# Editing a minibinder against the VASt domain of VASCULAR ASSOCIATED DEATH 1

The target is the VASt domain of the chloroplastic protein VASCULAR ASSOCIATED DEATH 1 from *Arabidopsis thaliana*.

Target sequence: DFTKVAEAKFSIPVEEFFRLFFSDGAVSFVESFHKNCGDKEFRCTSWQPHEKLGHTRNVSFQHPIKIYFGAKFGGCQESQKFRMYRNSHLVIETSQEISDVPYADYFTVEGVWDLKRDCRDSVEGCILDVYVNVAFSKRTVWKGKIVQSTLEECREAYAHWIRMAHELLKQKK

Starting binder sequence: DDDEFWSYFGPEEEMREFSPEERDLAYRQFRAFKRALRDHNGDLRAVARVLIREFGRRRARNTLYYLGR

Predicted complex (target, then binder):
């Protein structure tokens, strides 16, 4: 099941949100977000049209592991796809596979970024909702804790993402 | 505390899908973590050494990764 982990409002059109934060021209923002999370070895491919999926791209990075011993980083491979509907609704779907984290081969982290046009007081804007589902392919007694921990990390990361996005918008003005 | 254990691993009914051995191992790891944390005043390096001694490096890391947050 998907759980809402973040929400925000922006005073820009949906297509401008995509341009600033998700387009091929926005890779520096994406890289900055990952750098601020402590990620290393960031790579991001260009968006490619896909017959059935809309547009797709791949993002990869190494994410820090916050315990005392063992591997200091876990690898992340994230496929992303988006569809845009008449500049009023953008859906970005993500699927992240993790390595070097306990039980990583048991689950993937599925995300949905849902962005809808919002017009108020003659100012065009948009509303973002972000959802996450931890999808298991193998059973483990640790499932409950894995889900709890993943959602907590997502909430923290996406709150930071939203802060960075607002900061960028302030600088443009 | 058994209530805290269930908050981490889910309700007893869902846990019945797992063997008694799987459940017991998770419970022992949880108990060992909480006891070591108490005995060493939150010093995660000390906790790690205790868990490695009792369960081996892989299980100690699994426990610390998910419970030591």
């Amino acid at each position: 099941d998907f759980t809402k982990v973040a929400e925000a409002k922006f005073s820009i059109p949906v297509e401008e949100f995509f341009r600033l934060f998700f387009s091929d021209g926005a890779v520096s923002f994406v890289e900055s977000f990952h750098k601020n999370c402590g990620d290393k070895e960031f790579r991001c491919t260009s968006w490619q049209p896909h017959e059935k999926l809309g547009h797709t791209r791949n993002v990869s990075f190494q994410h820090p592991i916050k315990i005392y011993f063992g591997a200091k980083f876990g690898g992340c491979q994230e496929s992303q796809k988006f569809r845009m509907y008449r500049n009023s609704h953008l859906v970005i779907e993500t699927s992240q596979e993790i390595s070097d984290v306990p039980y990583a081969d048991y689950f993937t982290v599925e995300g949905v970024w849902d962005l809808k046009r919002d017009c108020r007081d003659s100012v065009e804007g948009c509303i973002l909702d972000v959802y996450v589902n931890v999808a298991f392919s193998k059973r483990t007694v640790w499932k409950g804790k894995i889900v709890q921990s993943t959602l907590e990390e997502c909430r923290e990361a996406y709150a930071h993402w939203i802060r960075m996005a607002h900061e960028l918008l302030k600088q443009k003005k | 505390d058994d209530d805290e254990f269930w908050s981490y691993f889910g309700p007893e009914e869902e846990m019945r899908e797992f063997s008694p051995e799987e459940r017991d191992l998770a419970y022992r790891q949880f108990r060992a973590f909480k006891r070591a944390l108490r005995d060493h005043n939150g010093d995660l390096r000390a906790v790690a050494r205790v868990l490695i001694r009792e369960f081996g490096r892989r299980r100690a890391r699994n426990t610390l990764y998910y419970l030591g947050r």

All structures and outcomes described here come from computation, and none has been measured.

## F18L, Q29M and L64F

Carrying F18L, Q29M and L64F, the binder is predicted to bind the target far less readily. In the starting design, which serves as the first reference, binder F18 lies against target R139, T140 and V141, binder Q29 against target W142, and binder L64 against target F69. The variant cannot be placed reliably on the target, so there are no new contacts to show which edit does the harm.

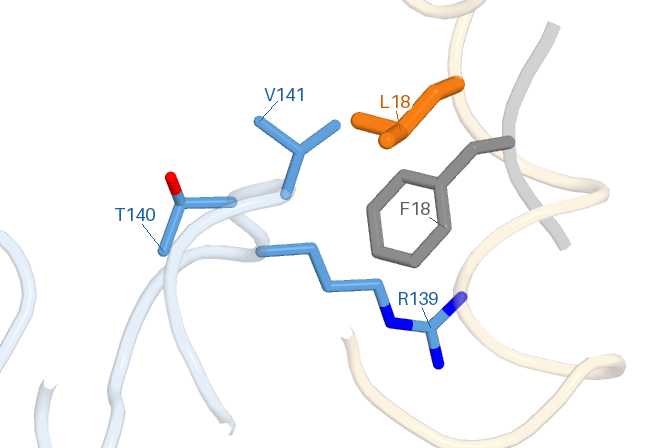
F18L beside target R139, T140 and V141, with the old side chain gray, the new one orange and target residues blue. The close-ups each come from a single predicted structure, whose polar contacts are dashed; the description keeps to bonds found in a majority of the models.

## F18L, N62L and Y66L

The F18L, N62L and Y66L variant is expected to be less able to bind the target, and is set aside. Binder L18 and L62 keep their predecessors' partners. Binder Y66, however, hydrogen bonds to the backbone of target P102 and reaches target K145 and S149, all of which leucine gives up. Losing the long ring and its hydroxyl is a plausible cause.

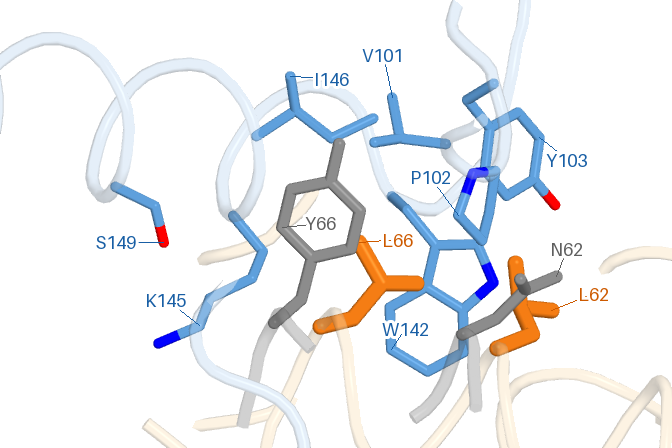
Y66L and N62L among target P102, Y103, W142, K145, I146 and S149.

## R45K, R61F and L67Y

Between the reference and the R45K, R61F and L67Y variant, neither is clearly the better predicted binder. Binder K45 still meets target Y68, and binder Y67 still meets target W142 and K145. At binder position 61, phenylalanine surrenders arginine's hydrogen bonds to the backbone of target F69 and A71 but adds contact with target I65 and P102. Nonpolar contact may offset the lost bonds. The reference stays.

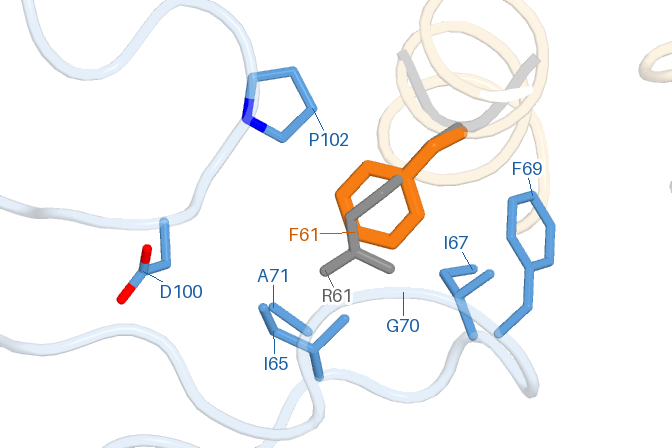
R61F near target I65, I67, F69, G70, A71 and P102.

## E17Q, F18Y and R57T

Here E17Q, F18Y and R57T are examined. Predicted binding is enhanced, and the variant becomes the reference. Binder Y18 keeps a ring against target R139, T140 and V141 while its hydroxyl adds a hydrogen bond to the T140 backbone. Binder Q17 replaces a salt bridge to target R139 with a hydrogen bond, and binder T57 still touches target F69. A better fit to the target's R139–V141 loop could explain the gain, though no edit is isolated.

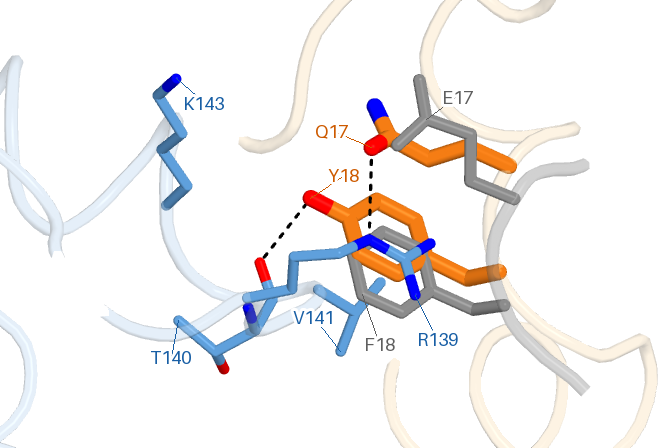
F18Y and E17Q beside target R139, T140 and V141.

## Q17E, N41G and T57R

Introduced together, Q17E, N41G and T57R are a predicted setback for binding and are not kept. Binder E17 recovers its salt bridge to target R139, binder R57 rests on target F69, and binder position 41 has no steady partner either way. Elsewhere, binder R61 loses contact with target I67 and its bond to the target F69 backbone. A restored charge pair does not guarantee a better interface.

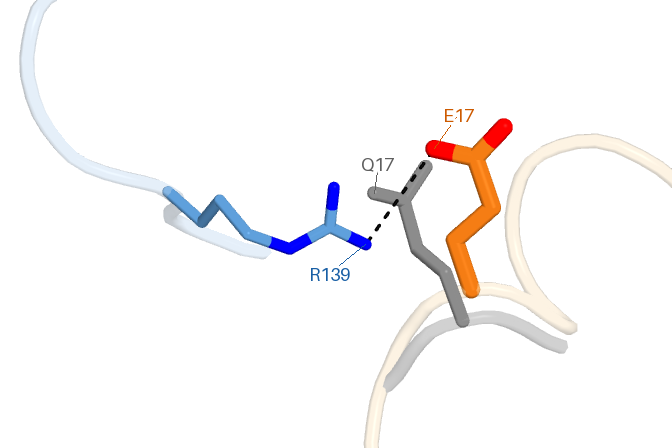
Q17E beside target R139.

## Y8D, M15L and T57R

The thing to know about Y8D, M15L and T57R is that they strengthen the modelled interaction, so all three enter the reference. Binder D8 preserves the backbone hydrogen bond to target K145 and adds a salt bridge with that lysine. Binder L15 only grazes target V141, where methionine made fuller contact, and binder R57 stays on target F69. The new charge pair is the likeliest contributor.

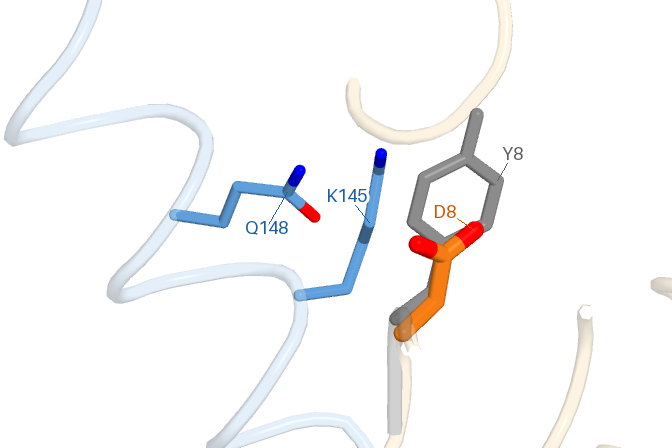
Y8D near target K145 and Q148.

## Q29E, N41G and R69P

With Q29E, N41G and R69P, the binder is expected to bind far less readily, and the reference stands. Proline removes the salt bridge from binder R69 to target E152, while binder E29 remains on target W142 and binder G41 has no steady partner. Backbone hydrogen bonds also vanish between binder D8 and target K145 and between binder Q17 and target R139, suggesting a disturbance well beyond the edited sites.

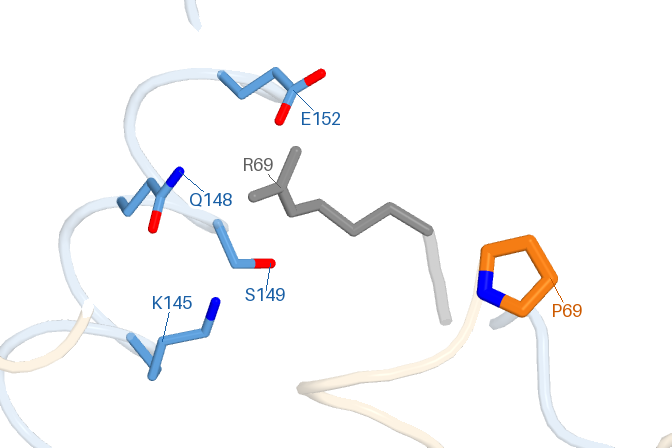
R69P near target K145, Q148, S149 and E152.

## Q17E, Q29E and N41G

The Q17E, Q29E and N41G edits are predicted to leave the binder less able to bind, and are dropped. Binder E17 retains only its backbone hydrogen bond to target R139, with no salt bridge this time. Binder E29 still meets target W142, but a charge may be less welcome than an amide beside that ring. Both variants that restore E17 fall behind, although both also carry N41G.

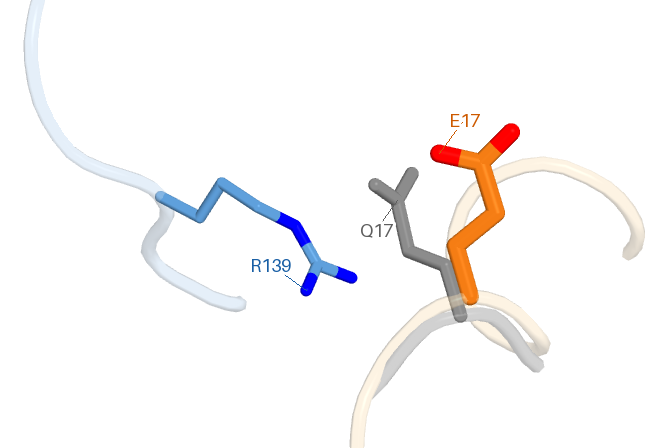
Q17E next to target R139.

## W6Y, S7A and N41G

Of the two, the reference and the W6Y, S7A and N41G variant, the better predicted binder is the variant, which becomes the new reference. The contacts do not explain this: binder positions 6 and 41 have no steady partners, and binder A7 merely brushes target Q148. Alanine favors helices and glycine accommodates turns, so the benefit may lie in the binder's own fold. N41G now seems less likely to be behind the earlier setbacks.

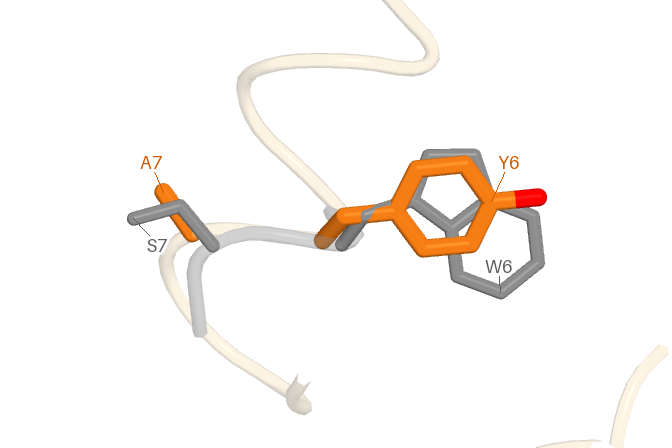
S7A and W6Y, with no target residue close enough to be drawn.

## Q29M, R61H and R69K

Next come Q29M, R61H and R69K. Computed binding is diminished, leaving the reference in place. Binder R61 lies along target I67, F69 and G70 and bonds to the backbone of target F69 and A71, whereas the shorter histidine touches only target Y68. Binder M29 scarcely reaches target W142. Binder K69 preserves the salt bridge that this reference makes with target E153, so the other two edits are stronger suspects.

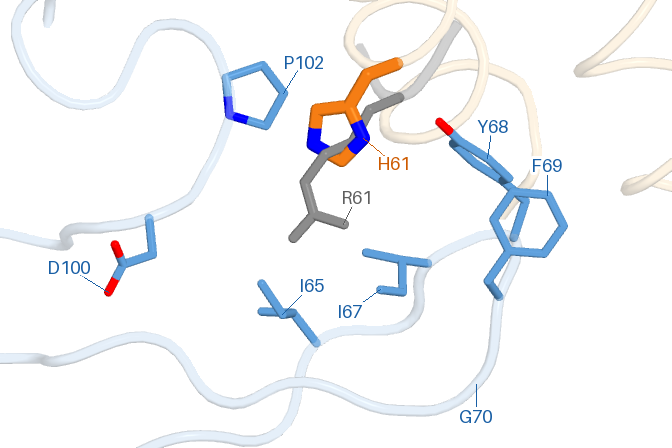
R61H near target I67, Y68, F69 and G70.

## Q29F, N62Y and Y65W

Introduced into this binder, Q29F, N62Y and Y65W are a large setback for predicted binding and are discarded. In the reference, binder Q29 meets target W142, binder N62 meets target P102 and Y103, and binder Y65 meets target I65, V101 and P102. Every replacement is bulkier, so crowding is plausible, but the variant yields no dependable complex in which to check.

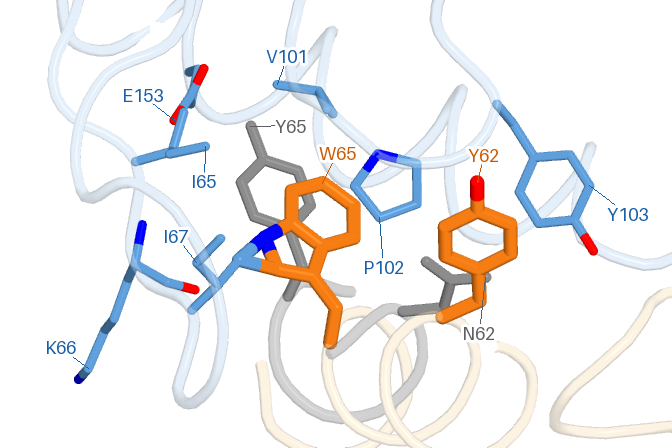
Y65W and N62Y among target I65, V101, P102 and Y103.

## F9V, E22I and R61N

What matters about F9V, E22I and R61N is that they greatly weaken the predicted interaction, so none is retained. Binder N61 still touches target I67 and F69 but lacks arginine's hydrogen bonds to the target backbone. Binder V9 stays on target W142 and gains a backbone bond to target K145, while binder D8 loses its whole hold on that lysine. Closer contact between binder I22 and target V141 apparently cannot compensate.

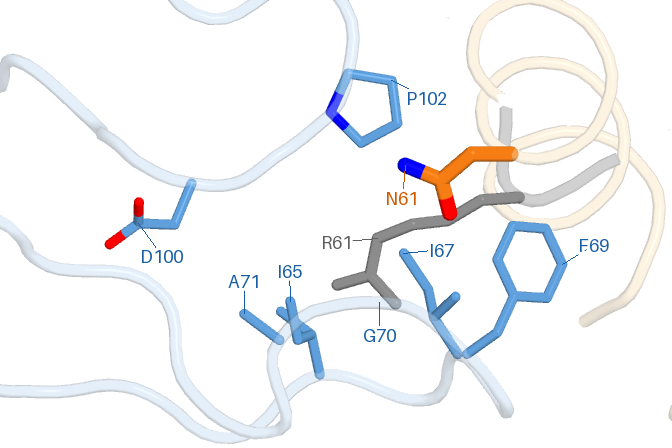
R61N near target I67, F69, G70 and A71.

## Y18H, N62D and T63I

Bearing Y18H, N62D and T63I, the binder is modelled as binding less readily, and the reference is unchanged. Binder H18 stays on the same target loop but loses the hydrogen bond to target T140. Binder D62 keeps target P102 and loses target Y103, while binder I63 meets target W142 as threonine did. Placing a charge against a largely nonpolar patch may be part of the cost.

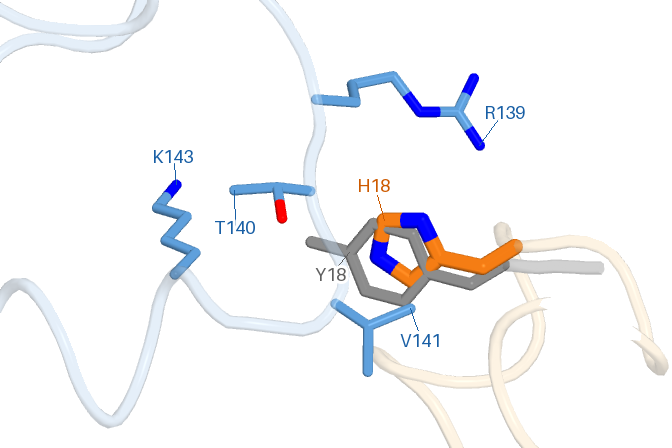
Y18H beside target R139, T140 and V141.

## F9M, R49M and R57Y

The F9M, R49M and R57Y variant is expected to be much less able to bind, and is not adopted. Locally it looks reasonable: binder M9 touches target V141 as well as W142, binder Y57 adds a bond to the target G70 backbone, and binder M49 loses only a faint contact with target Y68. Yet binder D8 loses its backbone bond to target K145, as it did alongside F9V. The binder's F9 ring may help position its first helix.

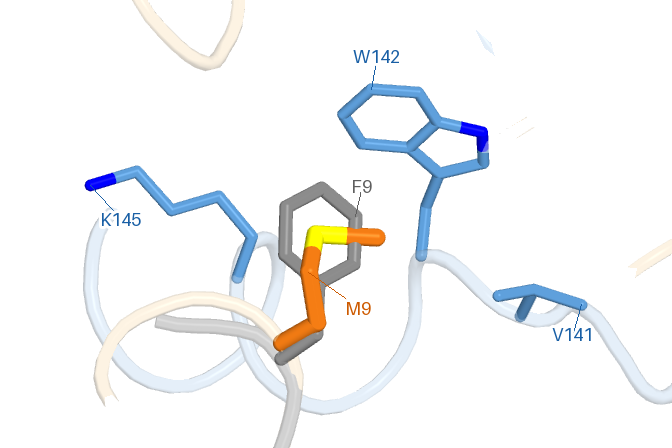
F9M near target V141, W142 and K145.

## Y6F, Y18F and R69P

Of the reference and the Y6F, Y18F and R69P variant, neither is predicted to bind appreciably better, so the reference remains. Binder F6 has no steady partner, and binder F18 keeps its ring contacts without the bond to target T140. Binder P69 exchanges the salt bridge to target E153 for a backbone hydrogen bond to target K66. Binder D8 also loses its salt bridge to target K145. These polar links appear dispensable here, and R69P alone seems unlikely to explain its earlier variant's steep decline.

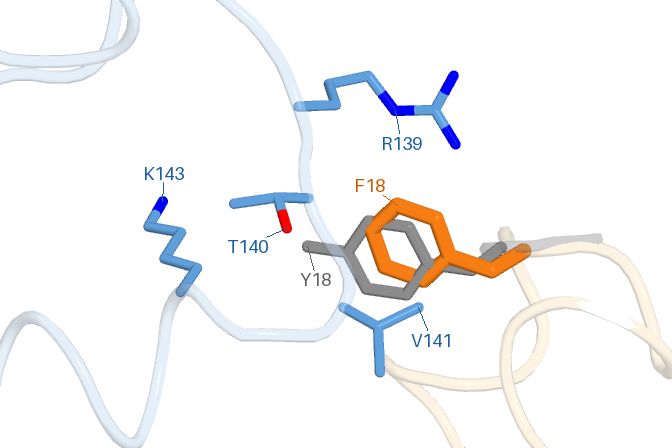
Y18F beside target R139, T140 and V141.

## D8Y, L15M and Y18F

Here D8Y, L15M and Y18F are examined. Predicted binding is diminished, and the edits are left behind. Binder Y8 only skims target G144, K145 and Q148, where aspartate held K145 closely, although binder M15 regains target V141. Since Y18F is tolerated in the preceding variant, suspicion falls on the reversals at binder positions 8 and 15, chiefly the loss of aspartate.

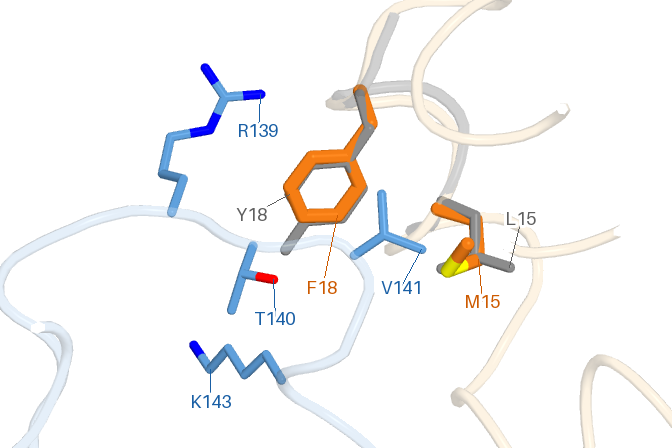
Y18F and L15M near target R139, T140, V141 and K143.

## Y18L, E22A and Y65L

Together, Y18L, E22A and Y65L are a severe setback for modelled binding and are not carried forward. Binder L18 loses the hydrogen bond to target T140, and binder L65 keeps target I65 and P102 but no longer reaches V101. Binder position 22 remains at the fringe of target V141. Leucine may cover these surfaces less well than an aromatic ring, though the effects cannot be separated.

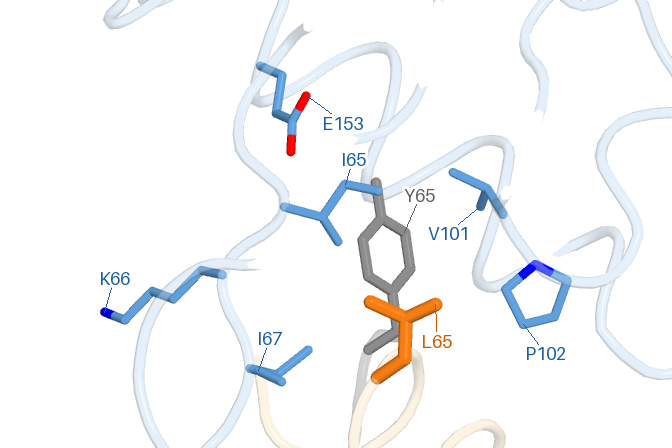
Y65L among target I65, I67, V101 and P102.

## Y18L, S19P and N62H

The point about Y18L, S19P and N62H is that they sharply weaken the computed interaction, so the reference holds. Binder L18 loses target T140 altogether, and neighboring Q17 loses its backbone bond to target R139. Binder P19 has no steady partner but may constrain the binder loop that carries position 18. Binder H62 adds contact with target W142, which does not rescue the variant.

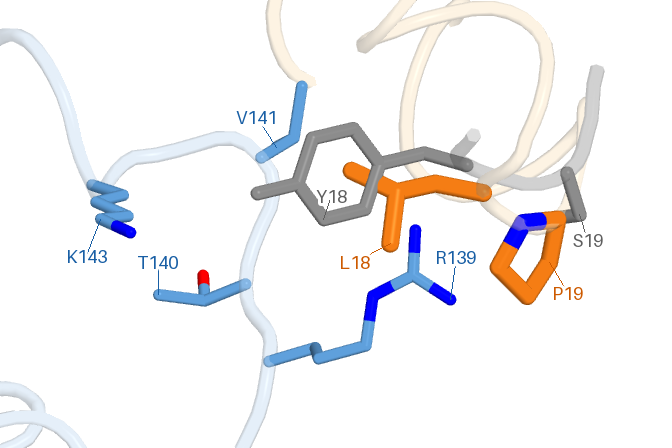
Y18L and S19P beside target R139, T140 and V141.

## The final design and what the target wants

The best design overall is the reference established by W6Y, S7A and N41G, which also inherits Y8D, M15L, E17Q and F18Y. It is predicted to bind far better than the starting design, and its interface is modelled with confidence.

Final binder sequence: DDDEFYADFGPEEELRQYSPEERDLAYRQFRAFKRALRDHGGDLRAVARVLIREFGRRRARNTLYYLGR

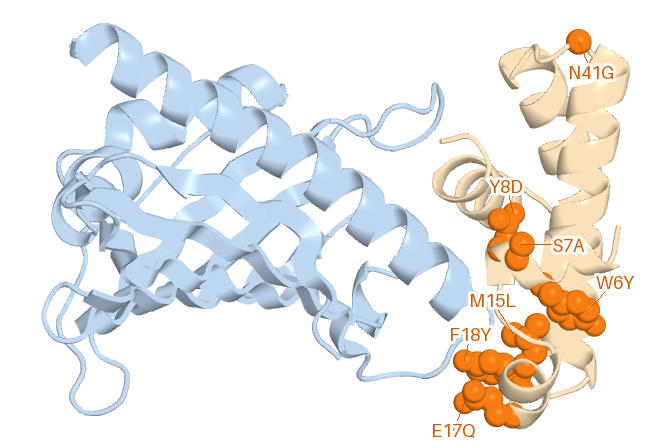
The final complex, with the target pale blue, the binder pale orange and side chains that differ from the start as orange spheres.

The predictions favor a binder whose fifth helix carries the center of the interface. There, binder Y65 and Y66 spread their rings around target P102, with Y66 bonding to its backbone and reaching target W142 and I146. Neutral binder N62 sits against target P102 and Y103. Binder position 61 suits arginine, which bonds to the backbone of target F69 and A71; phenylalanine appears tolerated, whereas histidine and asparagine occur only in poorer variants. Binder A48, I52, R57 and L64 surround target F69.

On the target's R139–K145 stretch, the predictions favor aspartate at binder position 8 for target K145, phenylalanine at 9 and glutamine at 29 for target W142, and glutamine at 17 for target R139. Binder position 18 does best with tyrosine or phenylalanine against target R139, T140 and V141.

They argue against leucine in place of the rings at binder positions 18, 65 and 66, against glutamate at 17 or 29, and against enlarging 29, 62 and 65 together. Because every variant combines edits, each of these preferences is an inference from predicted outcomes.